A tryptophan set in a helix is the most distinctive residue of this site on a DUF4286 family protein from Pseudomonadota. The site also takes in charged helical residues and a glycine-rich loop.

Target sequence: MKKEHCMPLPENLLIVEAVIDPSVEDQWNRWYDEVHLPEIVDCPGFRSGQRYVSESDEGRTYVSVYELDAPEALKGAEFASRRGWGPFGSQVKFKTRLYTRRSQILGE

The binder is a nanobody, starting from this sequence: QLQLVESGGGLVQAGGSMRLSCAASGSSDKGSIGWHRQAPGKQRELVAAIGSSGTFYDDSVKGRFTISRDNTKNTVYLQMNSLKVEDTAVYYCARFGHKGAGDEYWGQGTQVTVSS

Predicted starting complex, target first:
């Protein structure tokens, strides 16, 4: 590898953007980090999952980025059973999309 | 088709202990199961949850309640120790799905009453 620690993203990502009602945000984050993120990543075909947070004038937004082996990972029974927002469903505004790599340039 | 069957619940004195059980049938998946409670006049709140590899506890029960899973029986337990009057509520077992609130699977609930 040209860069000693560069690990390129796979061809397919599942990306979840979410805004949570502030009144349950702390409980939602702890549940997500301790239970939800691990159980999604344990699904067949999921390589990893990472959560990010962004602050802006419009508020706080979270994104989850899941690395997949292939799009077929999304069709498994485990993922179908585990996806979703648990008890927080009415308090989350979200968008979920499968992304396919369009182009890639690896730095030196 | 997933079904959840709760057992346990009842009357206990403050300081006492009680164990709730939630048997799931119709799925071998090790997805998240949670215990919720609803006290009179309050909204239902998540108390504890267990997934394939992690657990969650609300701060109000951490250190007193323990959630566990027996994967061979597809059963989740909530061991409640050092019970307080404030723990009095109807307790519900739930499995969460991707379809939002309308597609969640809930037990019928069991009353836990903690007397002083």
């Amino acid at each position: 590898m040209k860069k000693e620690h560069c690990m390129p993203l796979p061809e397919n990502l599942l990306i979840v953007e979410a805004v949570i009602d502030p009144s349950v945000e702390d409980q939602w984050n702890r549940w997500y980090d301790e239970v939800h993120l691990p159980e999604i990543v344990d699904c067949p075909g999921f390589r990893s999952g990472q959560r990010y947070v962004s602050e802006s004038d419009e508020g706080r937004t979270y994104v989850s980025v899941y690395e997949l082996d292939a799009p077929e990972a999304l069709k498994g029974a485990e993922f179908a059973s585990r996806r979703g927002w648990g008890p927080f469903g009415s308090q989350v505004k979200f968008k979920t999309r499968l992304y396919t790599r369009r182009s890639q340039i690896l730095g030196e | 088709q997933l079904q959840l069957v709760e057992s346990g619940g009842g009357l206990v004195q403050a300081g006492g202990s009680m164990r709730l059980s939630c048997a799931a049938s119709g799925s071998s998946d090790k997805g998240s199961i949670g215990w919720h409670r609803q006290a009179p006049g309050k909204q239902r709140e998540l108390v504890a949850a267990i997934g394939s590899s992690g657990t969650f506890y609300d701060d109000s029960v951490k250190g007193r309640f323990t959630i566990s899973r027996d994967n061979t029986k597809n059963t989740v337990y909530l061991q409640m120790n050092s019970l307080k009057v404030e723990d009095t509520a109807v307790y519900y077992c739930a499995r969460f799905g991707h379809k939002g609130a309308g597609d969640e699977y809930w037990g019928q609930g069991t009353q836990v009453t903690v007397s002083s």

Numbering runs sequentially along each chain, not by an antibody scheme. Every structure and change in binding here is computed by a model that judges predicted interfaces, not measured. Each variant makes one substitution in the parent, the best design so far.

His98Trp, in the nanobody's CDR3, reduces predicted binding. The histidine rests against target Arg83, and their backbones share a hydrogen bond. With tryptophan, the model cannot place the binder reliably, perhaps because the larger ring fits poorly beside this loop.

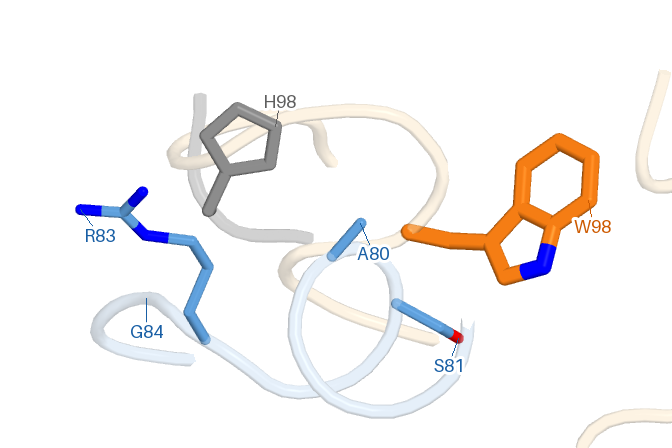
His98Trp laid onto the parent's pose near target Ala80, Ser81, Arg83 and Gly84, with the old side chain gray, the new one orange and target residues blue. The close-ups each come from a single predicted structure, whose polar contacts are dashed; the text follows the consensus of the predictions, so the two can differ.

Asp29Ser, in CDR1, is expected to hurt. The aspartate forms a salt bridge with target Arg82 and a hydrogen bond to Ser81. Serine leaves the binding mode uncertain, and the missing negative charge is a plausible cause.

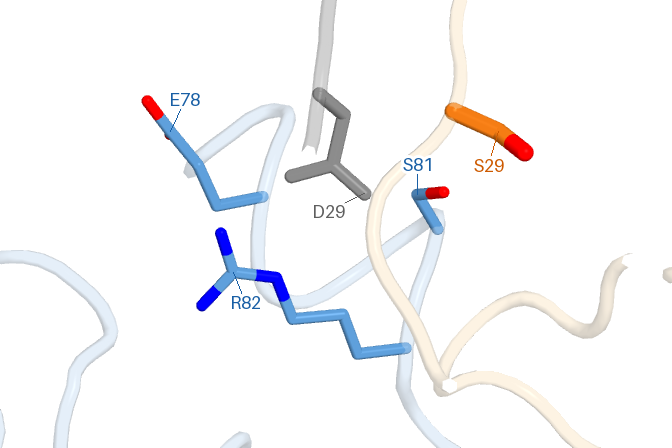
Asp29Ser laid onto the parent's pose, beside target Glu78, Ser81 and Arg82.

Phe56Leu, in CDR2, gives a poorer predicted binder. The phenyl ring lies against Gln27, Arg30 and Trp31 of the target helix. Leucine yields no dependable complex, suggesting that hydrophobicity alone cannot replace a broad, flat ring.

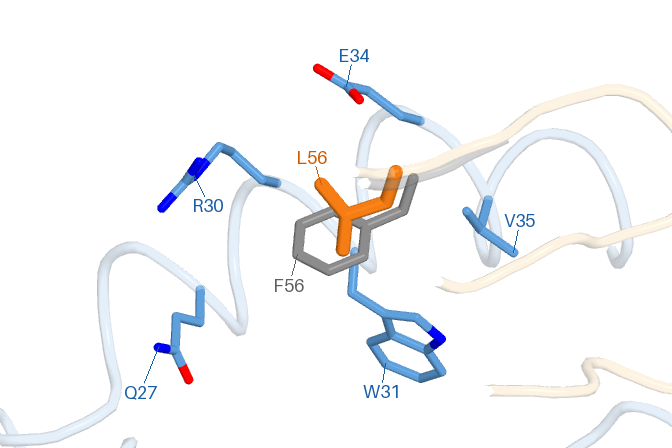
Phe56Leu with target Gln27, Arg30 and Trp31.

Ser52Asp, also in CDR2, leaves predicted binding about unchanged. Serine's hydrogen bond to target Asp42 gives way to a salt bridge with Arg82 and a backbone hydrogen bond to Glu39. Binder Ser53 also bonds to Glu39, while binder Asp29 loses its bond to target Ser81. The trades appear to cancel, and the parent stays.

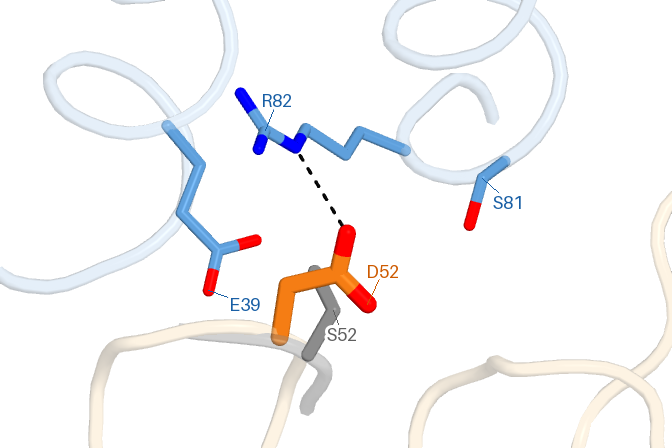
Ser52Asp near target Glu39, Ser81 and Arg82, with the parent laid onto the new pose.

Ser52Tyr is predicted to be harmless, but brings no gain and is not kept. In place of the bond to target Asp42, tyrosine leans on Glu39 and Arg82 and makes a backbone hydrogen bond to Glu39. There seems to be room for bulk here, but little reward.

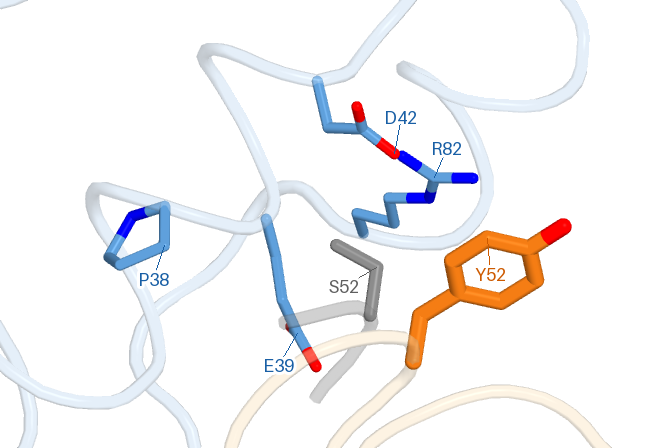
Ser52Tyr among target Pro38, Glu39, Asp42 and Arg82.

With Lys30Asp, in CDR1, predicted affinity holds steady, so lysine stays. It only grazes target Arg82, whereas aspartate forms a salt bridge with it. Neighbouring binder Asp29 loses its hydrogen bond to target Ser81, which may offset the new charge pair.

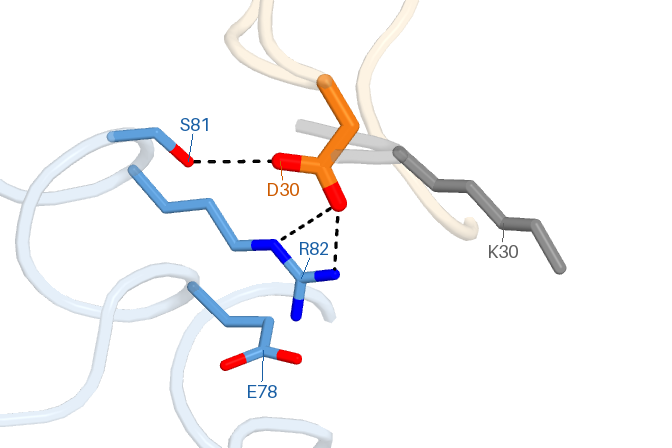
Lys30Asp beside target Glu78, Ser81 and Arg82.

Asp58Thr, in CDR2, is predicted to be harmful. The aspartate hydrogen-bonds to target Gln27, and with threonine the model finds no convincing arrangement. A short, branched alcohol may be unable to reproduce the carboxylate's bond.

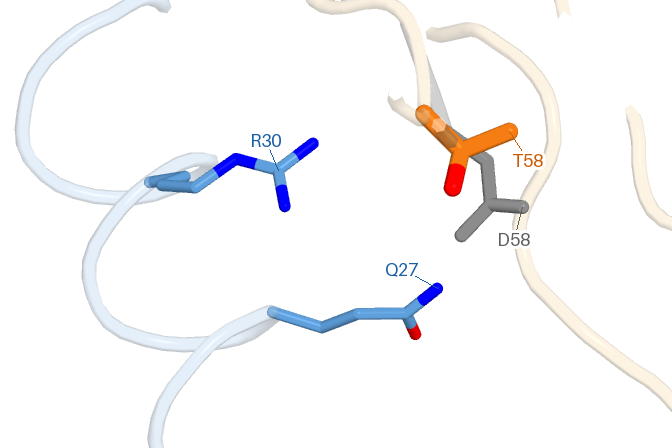
Asp58Thr with target Gln27 and Arg30.

Phe56Val decreases predicted affinity. The ring that covers target Gln27, Arg30 and Trp31 is gone, and the docking becomes uncertain. Like leucine, valine probably offers this helix too little surface.

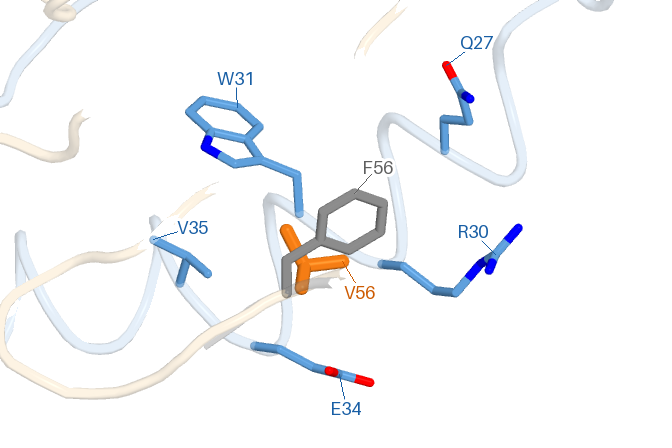
Phe56Val near target Gln27, Arg30 and Trp31.

Asp58Tyr is expected to hurt binding. It replaces the hydrogen-bond partner of target Gln27 with a large ring, and no reliable complex emerges. Threonine and tyrosine differ greatly in size but are both neutral, hinting that the carboxylate itself matters.

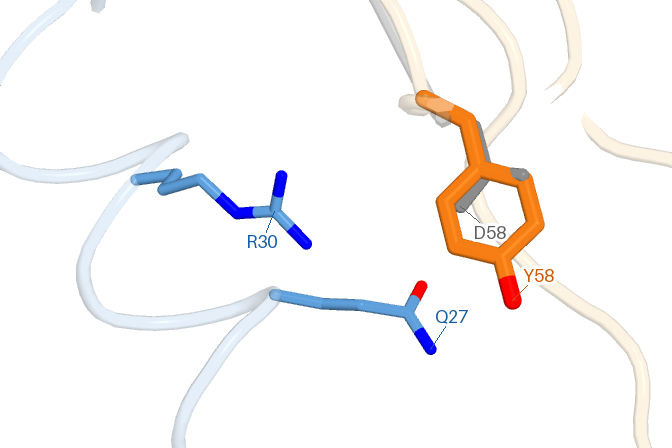
Asp58Tyr beside target Gln27 and Arg30.

Gly54Val, in CDR2, makes a poorer predicted binder. Glycine just brushes target Glu34 and Val35, and the valine variant cannot be placed with confidence. Branching so close to the backbone may crowd the helix or strain the binder's loop.

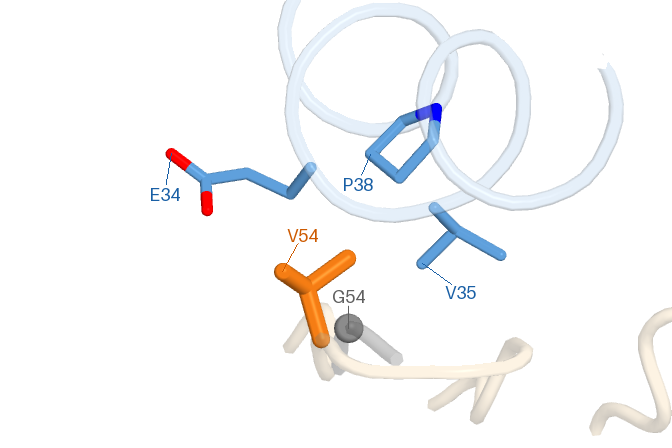
Gly54Val laid onto the parent's pose, by target Glu34, Val35 and Pro38.

His98Glu reduces predicted binding. An acid might seem a natural partner for target Arg83, but histidine's packing and backbone bond there give way to an uncertain pose. Opposite charge alone appears insufficient.

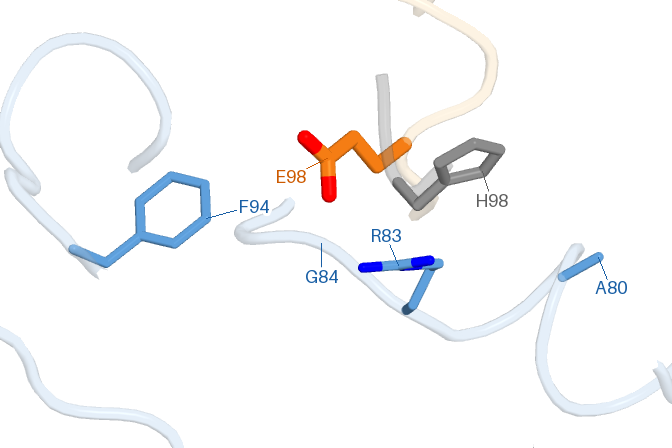
His98Glu with target Ala80, Arg83, Gly84 and Phe94.

Ser52Arg is predicted to be harmful. Serine bonds to target Asp42, while arginine leaves the complex poorly defined. Since bulky tyrosine is tolerated, repulsion from target Arg82 is a likelier cause than size, despite the acids nearby.

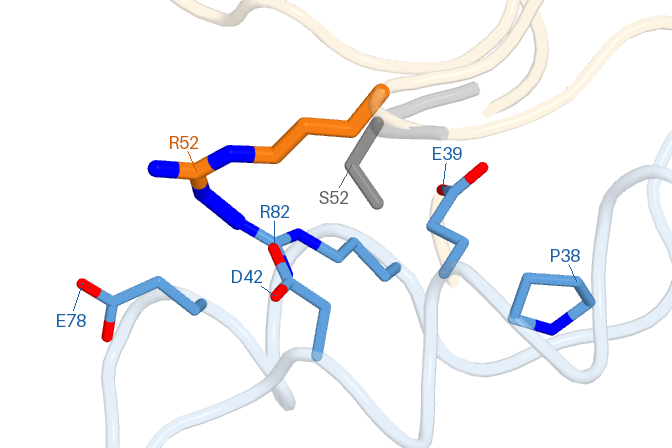
Ser52Arg among target Glu39, Asp42, Glu78 and Arg82.

Gly54Arg greatly improves predicted binding and becomes the new parent. Where glycine hardly reaches the target, arginine lies along Val35, Pro38 and Glu39 and makes a backbone hydrogen bond to Glu39. Binder Ser53 gains one to Glu39 too, although binder Asp29 loses its bond to target Ser81. Unlike valine, arginine is slender near the backbone, which probably lets it stretch along the helix, and its charge should suit the acidic surroundings.

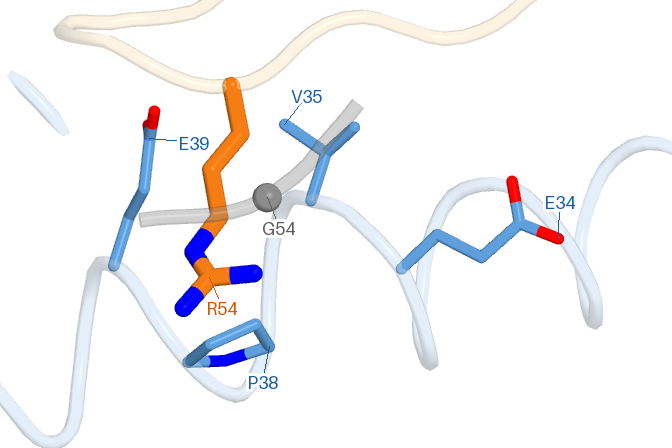
Gly54Arg with target Glu34, Val35, Pro38 and Glu39.

Ser52Pro decreases predicted affinity. In this parent, Ser52 hydrogen-bonds to target Glu39 through both backbone and side chain and rests on Arg82. Proline, which cannot donate a hydrogen bond, scarcely meets either, and binder Tyr57 loses its backbone bond to target Arg30. New contacts, including salt bridges from binder Arg54 and Asp58 to target Asp42 and Arg30 respectively, apparently fail to compensate.

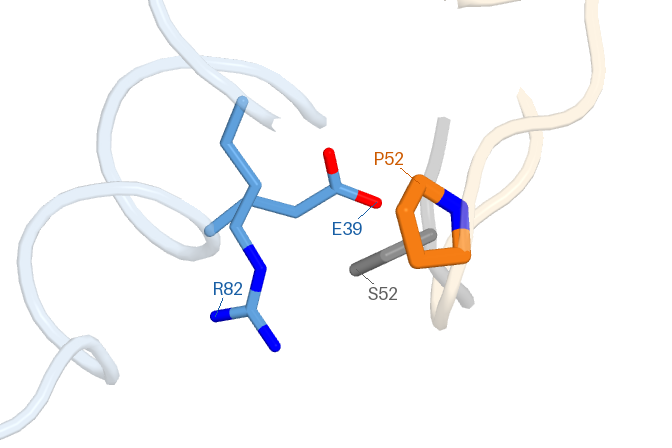
Ser52Pro beside target Glu39 and Arg82.

His98Thr is predicted to be harmless, and the parent keeps histidine. Threonine preserves the packing against target Arg83 and adds contact with Ser81. A modest, neutral polar residue seems to fit where tryptophan and glutamate, tried on the earlier parent, do not.

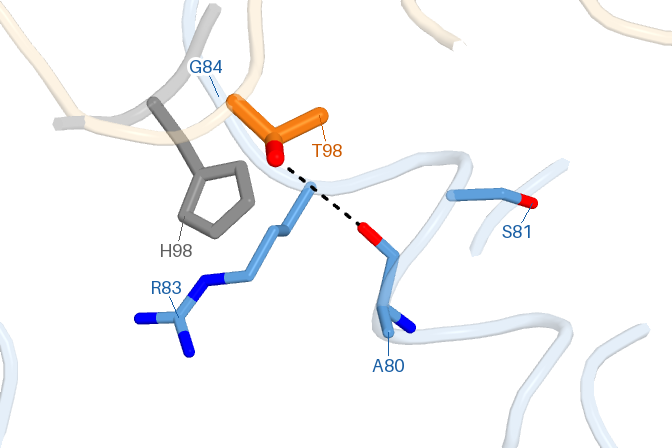
His98Thr near target Ala80, Ser81, Arg83 and Gly84.

Phe96Tyr, in CDR3, gives a better predicted binder and is carried forward. Both rings sit against target Gly86 and Pro87, so the local contacts do not explain the gain. Elsewhere, binder His98 picks up packing on target Ser81 and a hydrogen bond to the Arg83 backbone, while binder Leu46 loses a backbone bond to target Gln27. The benefit may come from a small repositioning of CDR3.

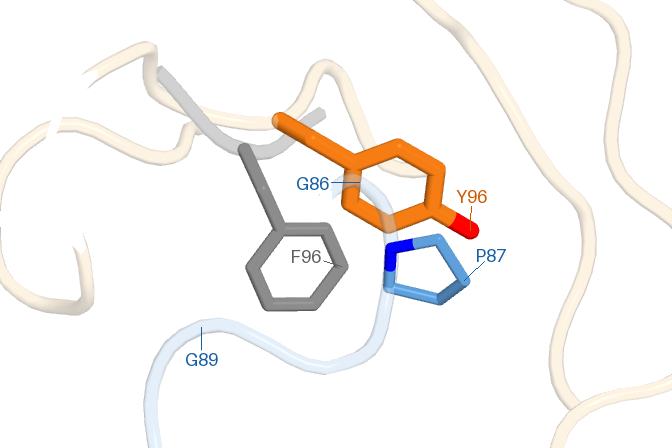
Phe96Tyr with target Gly86, Pro87 and Gly89.

Gly51Phe, in CDR2, leaves predicted binding essentially unchanged and is set aside. Glycine only skims target Val35 and Glu39, while the ring reaches Trp31, Val35 and Pro87. Binder Ser53 and Arg54 gain hydrogen bonds, but Ser52 loses one to target Glu39. Extra contact does not guarantee a better prediction.

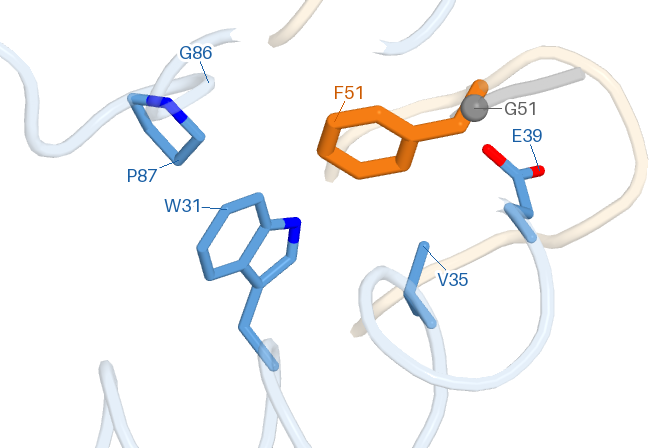
Gly51Phe among target Trp31, Val35, Glu39 and Pro87.

Tyr57Asn, in CDR2, is expected neither to help nor to hurt, so tyrosine remains. Both residues make a backbone hydrogen bond to target Arg30, which probably explains why the side chain matters little.

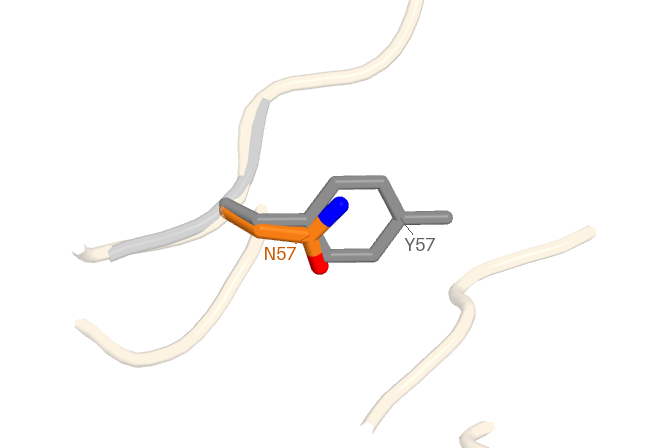
Tyr57Asn, with no target residue close enough to be drawn.

With Ser52Gln, predicted affinity stays about level, and the parent stands. Glutamine retains the backbone bond to target Glu39 and the packing on Arg82, but trades serine's side-chain hydrogen bonds to both for packing on Glu39. Binder Arg54 gains a bond to the backbone of target Glu34, which may help even things out.

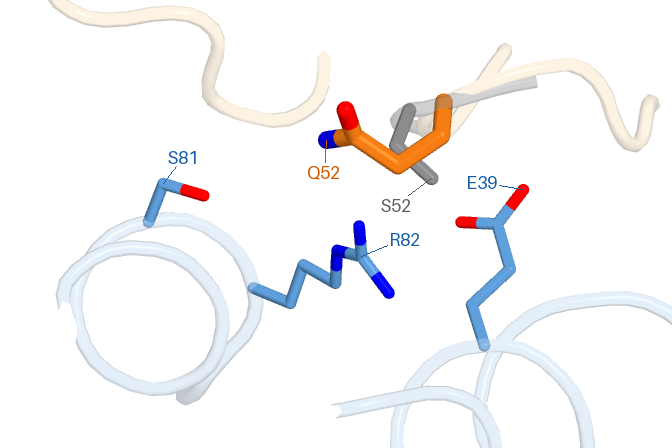
Ser52Gln beside target Glu39, Ser81 and Arg82.

The best design overall carries Gly54Arg and Phe96Tyr. It is a far better predicted binder than the start, with a confidently modelled interface.

Final sequence: QLQLVESGGGLVQAGGSMRLSCAASGSSDKGSIGWHRQAPGKQRELVAAIGSSRTFYDDSVKGRFTISRDNTKNTVYLQMNSLKVEDTAVYYCARYGHKGAGDEYWGQGTQVTVSS

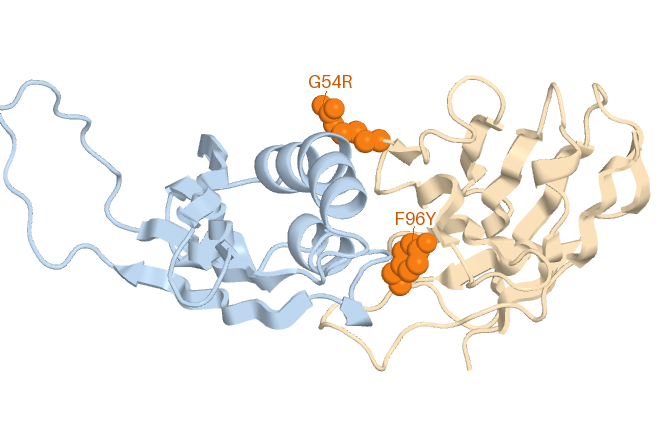
The final complex, with the target pale blue, the binder pale orange and the side chains from Gly54Arg and Phe96Tyr as orange spheres.

The predictions favor a binder that holds the target's Trp31 helix with CDR2 and its glycine-rich loop with CDR3. On the helix, that means a long arginine at binder position 54 against target Val35, Pro38 and Glu39, an aromatic ring at 56 over target Gln27, Arg30 and Trp31, and an aspartate at 58 to bond with Gln27. On the loop, they favor tyrosine at binder position 96 against target Gly86 and Pro87, and histidine or threonine at 98 beside target Arg83. Binder Asp29, which pairs with target Arg82 in the starting design, is preferred to serine there.

Binder positions 30, 51 and 57 tolerate the substitutions tried, and 52 accepts several polar side chains. The choices predicted to hurt are arginine or proline at 52, valine at 54, smaller aliphatic residues at 56, threonine or tyrosine at 58, and tryptophan or glutamate at 98.